# Mutating a nanobody against a Streptomyces DUF2829 protein

Our target was a DUF2829 domain-containing protein from Streptomyces.

Target sequence: MQALAEQAKHREEGMLHPTVDSMDYSEALRALKSGCCITRASWLEPGKYVYWVPPSSKRTPDGEVRDFVGYAVFVRPHKGERGGAEPWLPSFDALNADDWEIVDFGT

Starting nanobody, numbered sequentially along the chain: EVQLVESGGGLVQPGRSLTLSCAASGFSVSSRPMGWYRQAPGKQRELVAAIYRDSTLYADSVKGRFTISRDNAKNSIYLQMNSLRPEDTALYYCAADRRGRNFSYYWGQGTQVTVSS

Here is the predicted structure of the unmutated complex.
């Protein structure tokens, strides 16, 4: 609630910096499913982020093609030798968080 | 303009303590994740400690010996380094997380810590 009010103030003032703003999870999820990568400021280990895998059709072991729902993937670049990535569901702490940010890997 | 200025480095004997300071300007140290990184000759820069709100993170090699802290009134962060070892010898950098720019940071110029008998 308070983070949304701060974002609204910045937007009303005509912010000229279209870079990362703090978001609650509802805003973060919308950005995520639209193709953005997201992270939290409180994830202090460098490089942690989440990205979205869109729905697709794939064959299951029974030989049938099934419609798979989309899902989130959590990336931990410093886990093990090559880093780790795993399907991810938000914890209750993540759902209640207000420190979500968009990550831009592009130029 | 964002600036980070480290101080407090020096030459110390093994087992002694040092406190590093980082004074920030152009932003509030409470508004972004802040941290200490170090780089020894011939090695990659590595995270030592980080702080944001009530959360802290330490590298395994320094856990229990180093403590990061923040003083909002002085707009500064600190690294208390106890029980120093020769392998702690490095150039220590203060960093502020820019977020949203490919995990980029603002960096200070660094302060040298040398632990030698």
């Amino acid at each position: 609630m308070q983070a949304l009010a701060e974002q609204a103030k910045h937007r009303e003032e005509g912010m000229l910096h279209p870079t990362v703003d703090s978001m609650d999870y509802s805003e973060a999820l919308r950005a995520l499913k639209s193709g953005c990568c997201i992270t939290r400021a409180s994830w202090l280990e460098p490089g942690k982020y989440v990205y979205w895998v869109p729905p697709s059709s794939k064959r299951t072991p029974d030989g049938e093609v099934r419609d798979f729902v989309g899902y989130a993937v959590f990336v931990r670049p410093h886990k093990g030798e090559r880093g780790g990535a795993e399907p991810w569901l938000p914890s209750f702490d993540a759902l209640n968080a207000d420190d979500w940010e968009i990550v831009d890997f592009g130029t | 303009e964002v600036q980070l200025v480290e101080s407090g480095g020096g030459l110390v004997q093994p087992g002694r303590s040092l406190t590093l300071s980082c004074a920030a300007s152009g932003f509030s140290v409470s508004s972004r994740p802040m941290g200490w990184y170090r780089q020894a000759p011939g090695k990659q820069r590595e995270l030592v400690a980080a702080i944001y709100r009530d959360s802290t993170l330490y590298a395994d090699s320094v856990k229990g010996r180093f403590t990061i802290s923040r003083d909002n009134a002085k707009n500064s962060i600190y690294l208390q380094m106890n029980s120093l070892r020769p392998e702690d010898t490095a150039l220590y950098y203060c960093a502020a997380d820019r977020r949203g720019r490919n995990f980029s940071y603002y960096w200070g110029q660094g302060t040298q810590v040398t632990v030698s008998s």

All structures and outcomes here were computed, and none was measured in an experiment.

## Round 1: R99->T

We begin in the binder's CDR3, where R99->T traded a long, positive side chain for a small, neutral one. The starting design, our first baseline, could not be placed reliably on the target, so R99 had no known partners.

In this model, the mutation appeared to leave the binder worse at binding. The variant could not be placed either, so no contacts explained why, and R99 stayed.

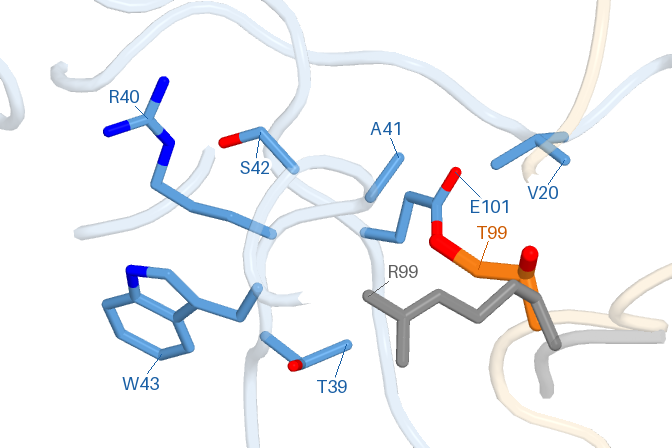
Binder mutation R99->T, with the old side chain gray, the new one orange, and target residues including R40, W43 and E101 blue. Only one of the repeated predictions is pictured each time, with dashes for its possible hydrogen bonds; a bond that most other predictions lack is treated as absent in the text.

## Round 2: P33->I and F103->H

Next, P33->I replaced a proline in CDR1, while F103->H put a more polar ring in CDR3. Neither old residue had contacts we could trust.

This variant was predicted to bind the target worse. With the complex still unsettled, the cause was unclear, and both mutations were dropped.

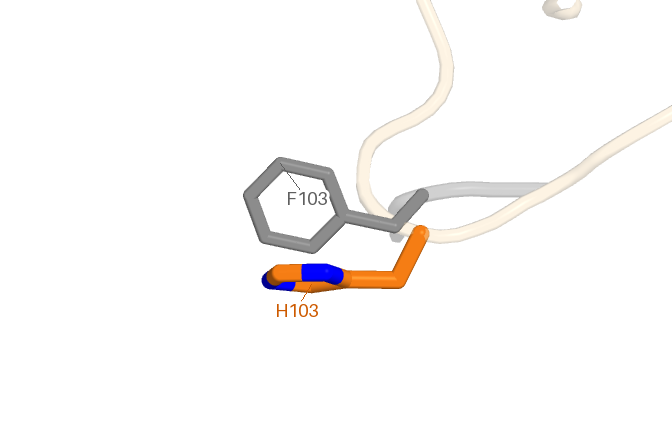
Binder mutation F103->H, with no target residue close enough to draw.

## Round 3: S55->T and L57->Y

In CDR2, S55->T added a methyl group and L57->Y introduced an aromatic ring. What the old residues touched was again unknown.

With these swapped in, the nanobody ended up a stronger predicted binder, and the pair entered the baseline. Now we had a credible complex to look at. T55 rested against target L44, and Y57 against target L44 and E45. Covering that greasy leucine plausibly helped, though neither mutation could claim the credit alone.

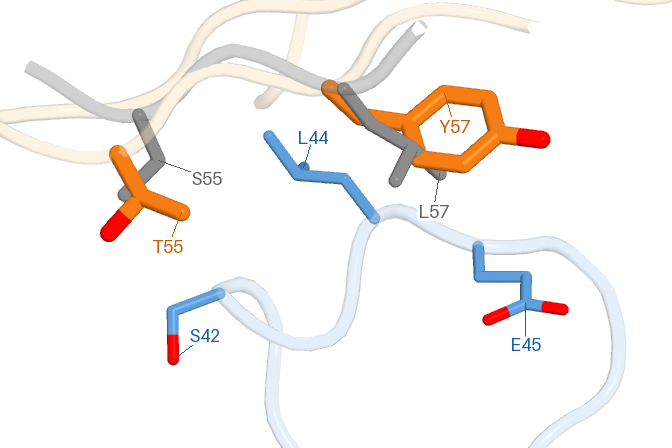
Binder mutations S55->T and L57->Y beside target S42, L44 and E45.

## Round 4: Y52->M and Y57->N

What about removing aromatic rings from CDR2? Y52->M replaced a tyrosine lying against target A41 and S42, and Y57->N replaced the one on target L44 and E45.

This binder was expected to bind far less avidly than the baseline, and it no longer settled reliably on the target. The rings may have supplied broad surfaces that a flexible methionine and a short asparagine could not match. Both tyrosines stayed.

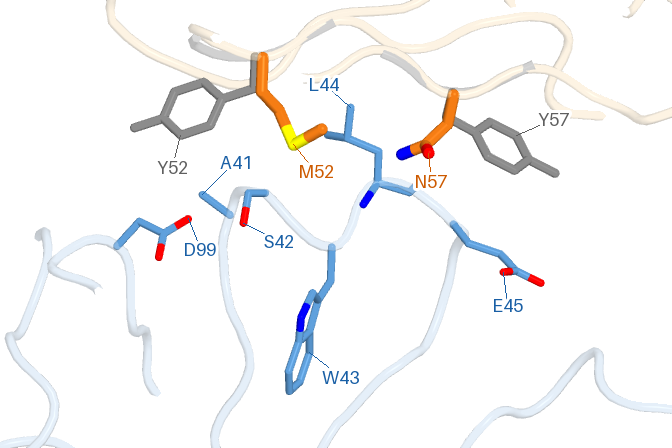
Binder mutations Y52->M and Y57->N with target A41, S42, L44 and E45.

## Round 5: D97->R

Back in CDR3, D97->R reversed the charge of a residue that had no lasting contact with the target.

Versus the baseline, this variant was predicted to be the stronger binder, and it was carried forward. R97 hydrogen-bonded to the backbone of target R40 and formed a salt bridge with target E101. The binder also shifted: its F103 reached target T39, and its R99 lost a salt bridge to E101. Arginine probably offered the reach and hydrogen-bond donors that aspartate lacked.

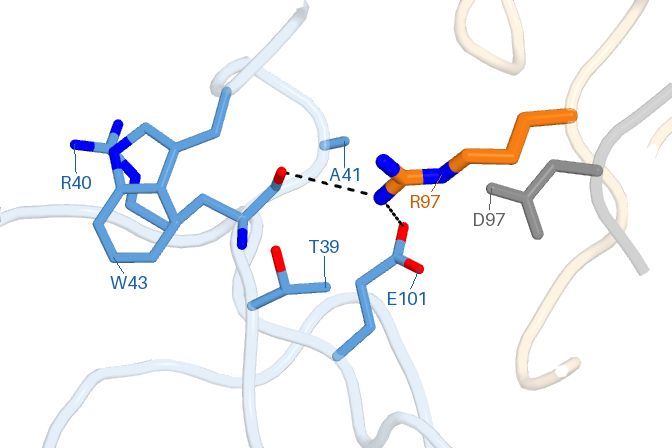
Binder mutation D97->R near target R40, A41, W43 and E101.

## Round 6: F103->E

F103->E put a negative charge in place of a ring that sat against target T39, G47, Y49, V103 and F105.

By the prediction, F103->E probably improved binding, so it joined the baseline. E103 lay against target P46, G47 and H78, and hydrogen-bonded to H78. Meanwhile, binder R97 gained packing and a backbone hydrogen bond at target A41, and the backbones of binder G100 and target D104 became hydrogen-bonded. The glutamate may have found a polar partner that let the whole loop sit better.

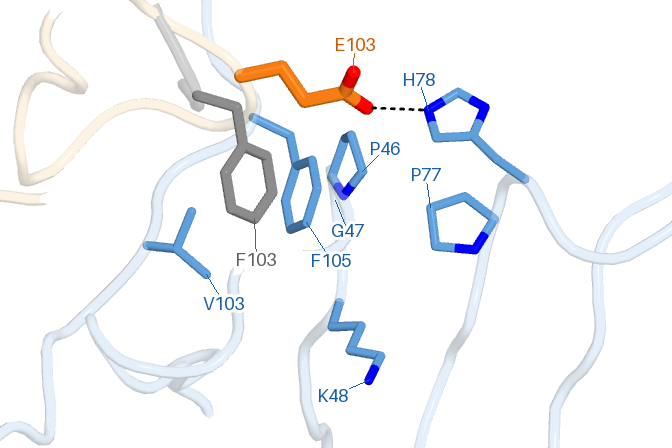
Binder mutation F103->E with target P46, G47, H78 and F105.

## Round 7: N102->R

Next door, N102->R introduced a long, positive side chain. The asparagine had touched target F105, with its backbone hydrogen-bonded to that of target D104.

In this model, the mutation appeared to weaken binding, and it was discarded. The binder moved, R102 merely grazed target I102, and binder E103 lost its packing on target P46 and G47 and its bond to H78. The arginine was likely hard to accommodate beside hydrophobic F105.

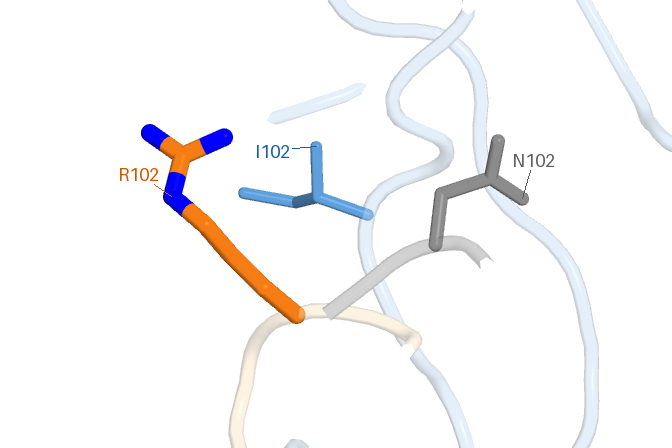
Binder mutation N102->R near target I102.

## Round 8: R97->D

R97->D restored the original aspartate. By now, the arginine touched target A41 and hydrogen-bonded to the target backbone at R40, A41 and W43.

The R97->D variant was computed to bind far worse, with no dependable placement on the target. Aspartate cannot donate hydrogen bonds to backbone carbonyls, and target E101 may also have repelled it. This agreed with round 5, and R97 remained.

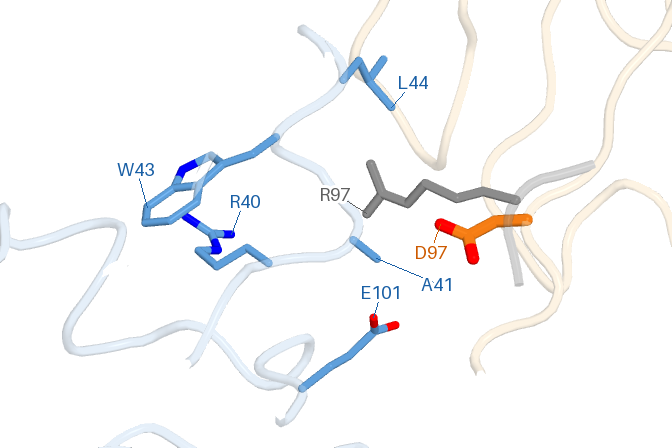
Binder mutation R97->D with target R40, A41, W43 and E101.

## Round 9: R98->E and N102->L

R98->E reversed a charge at a position with no persistent target contact. Alongside it, N102->L made the residue beside target D104 and F105 hydrophobic.

Swapping these in gave a stronger binder in the model, and a new baseline. L102 nestled against target T39, G47, Y49, V103 and F105, the very patch that binder F103 had once covered. Binder Y52 reached target D99, the G100 backbone bonded to target E101, and binder R101 bonded to the backbone of target D104.

Refilling that largely hydrophobic patch was the likeliest explanation. E98 found no steady partner, but its charge could still have contributed.

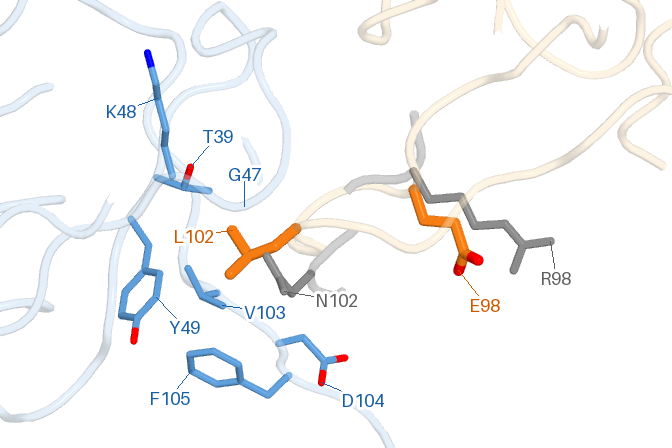
Binder mutations N102->L and R98->E with target T39, G47, Y49, V103 and F105.

## Round 10: Y52->T and G100->F

Y52->T shrank the residue lying on target A41, S42 and D99. G100->F added a ring to a glycine whose backbone bonded to target E101 and D104.

The binder with both was expected to bind far less avidly than the baseline, and neither was kept. No trustworthy complex emerged. Lost packing in CDR2, crowding in CDR3, or both could have been responsible.

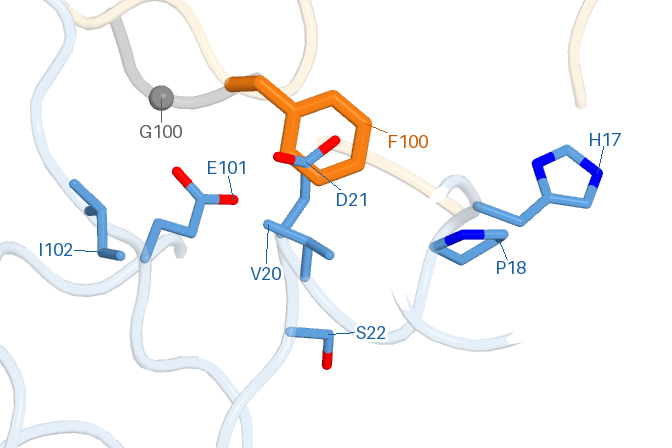
Binder mutation G100->F with target residues including V20, D21, E101 and I102.

## Round 11: Y57->D

Y57->D placed a short, acidic side chain where tyrosine had covered target L44 and E45.

Versus the baseline, this was probably the weaker binder in the model, so Y57 stayed. D57 still touched L44 but lost E45, and a new backbone hydrogen bond between binder L102 and target G47 did not compensate. Aspartate presumably offered too little surface, with an unwelcome charge beside the glutamate.

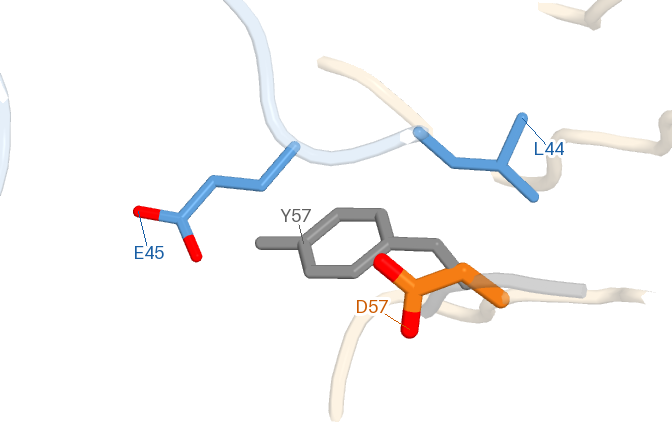
Binder mutation Y57->D beside target L44 and E45.

## Round 12: Y52->M

Y52->M now came on its own, removing the ring that met target A41, S42 and D99.

The mutation was predicted to impair binding severely, and it was rejected. Of those partners, methionine kept only S42, although binder L102 again gained a backbone bond to target G47. A flexible chain seemed a poor substitute for the flat ring, which may also partly explain round 4.

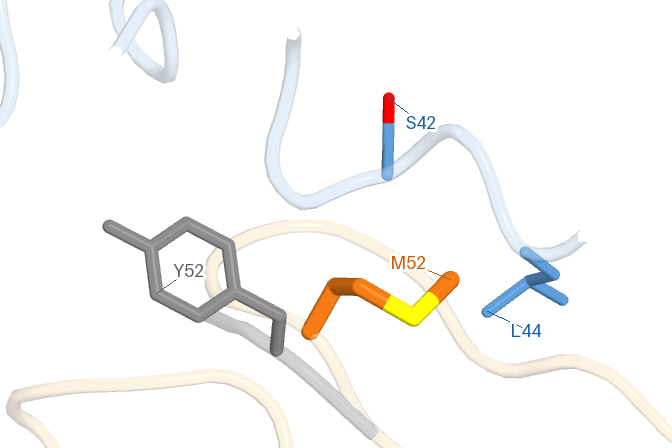
Binder mutation Y52->M near target S42 and L44.

## Round 13: T55->S and L102->W

T55->S removed a methyl group beside target L44. L102->W enlarged the residue seated on target T39, G47, Y49, V103 and F105.

In this model, the pair appeared to leave the binder far worse at binding, and the baseline held. S55 only brushed target S42 and L44. W102 lost T39 but made a backbone bond to target D104. Elsewhere, binder Y52 lost target D99, and binder R97 lost its bonds to target R40 and A41.

New contacts, including a salt bridge from binder R99 to target E101, did not rescue it. Tryptophan's bulk may have unsettled CDR3, but the thinner cover on L44 could also have mattered.

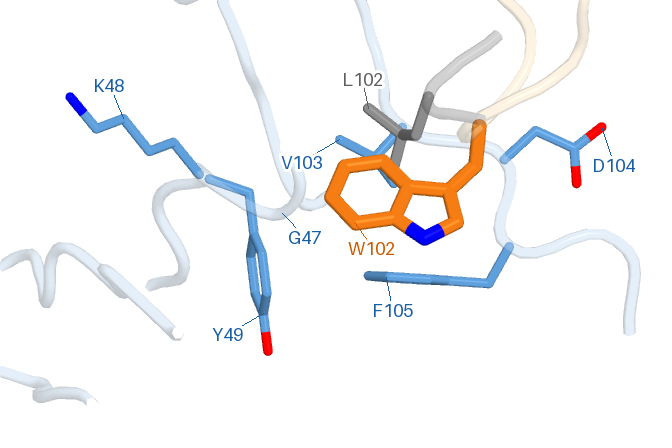
Binder mutation L102->W with target G47, Y49, V103, D104 and F105.

## Round 14: Y52->L

Y52->L put a branched, hydrophobic side chain in place of the tyrosine on target A41, S42 and D99.

This variant was predicted to bind worse, though the loss was smaller than with methionine. Leucine held A41 and S42, and binder P33 gained target L44. However, the D99 contact disappeared, as did the salt bridge from binder R53 to target D98. Tyrosine stayed; its longer reach perhaps held CDR2 against those acidic residues.

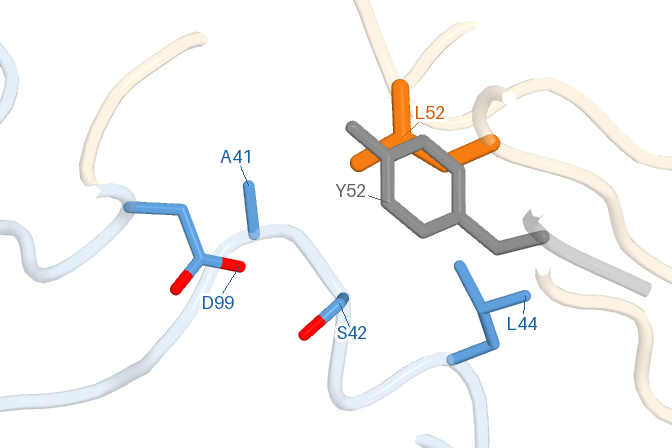
Binder mutation Y52->L with target A41, S42, L44 and D99.

## Round 15: G100->Y and L102->F

G100->Y replaced the glycine bonded to target E101 and D104, while L102->F put a ring on the target patch around Y49 and F105.

With these swapped in, the nanobody ended up a weaker predicted binder, and both were dropped. Y100 touched target I102 and kept the D104 bond, but lost the one to E101. F102 missed target T39 while gaining a backbone bond to D104. Binder R99 gained a salt bridge to target E101, but binder R101 let go of D104, and Y52 lost target D99. Extra bulk at either position may have disturbed the loop's fit.

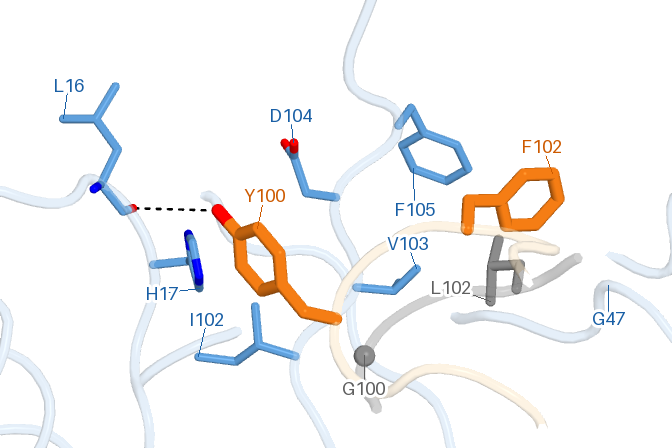
Binder mutations G100->Y and L102->F with target G47, I102, V103, D104 and F105.

## Round 16: R99->F

R99->F replaced an arginine that only skimmed target D21 and E101.

This binder was expected to bind about as avidly as the baseline, which was retained. F99 lay against target D21, S22 and E101. Binder R97, meanwhile, exchanged its hydrogen bonds to the target backbone for a salt bridge with E101. The gains and losses plausibly cancelled.

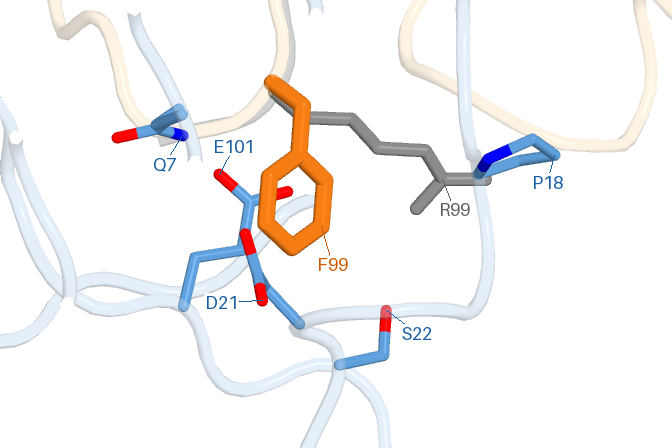
Binder mutation R99->F near target D21, S22 and E101.

## What this target wanted

The overall best design came from round 9 and carried S55->T, L57->Y, D97->R, R98->E, N102->L and F103->E. It was predicted to bind far better than the start, with a confidently modelled interface.

Final sequence: EVQLVESGGGLVQPGRSLTLSCAASGFSVSSRPMGWYRQAPGKQRELVAAIYRDTTYYADSVKGRFTISRDNAKNSIYLQMNSLRPEDTALYYCAARERGRLESYYWGQGTQVTVSS

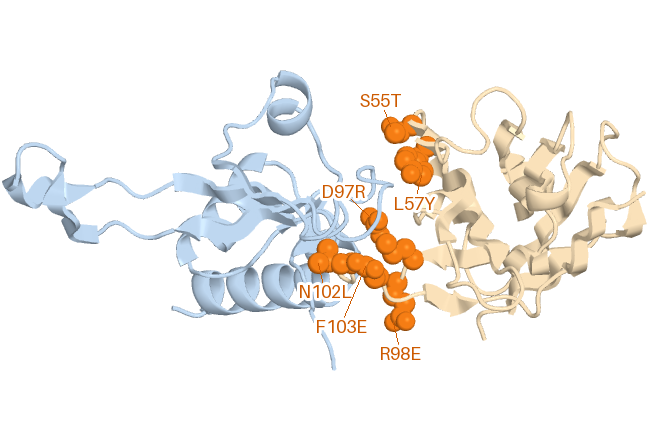
The whole final complex, with the target pale blue, the binder pale orange, and side chains that differ from the start as orange spheres.

So what should we take away? In the binder's CDR2, the predictions favored tyrosine at 52 against target A41, S42 and D99, and tyrosine at 57 over target L44 and E45. T55 helped cover L44, though it was never tested alone, and R53 paired with target D98.

In CDR3, they favored arginine at 97 to donate hydrogen bonds to the target backbone, and glutamate at 103 to meet target H78. The best design also had a medium-sized hydrophobic residue, L102, on the target's Y49 and F105 patch, with G100 and R101 bonded to the backbone of target D104. The evidence for leucine and glycine came from paired mutations, so it was less certain.

The predictions argued against aspartate at 57 or 97, losing the ring at 52, arginine at 102 and, more tentatively, large aromatics at 100 or 102. Several weaker predicted binders gained new contacts, so any gain had to be weighed against what the rest of the interface gave up.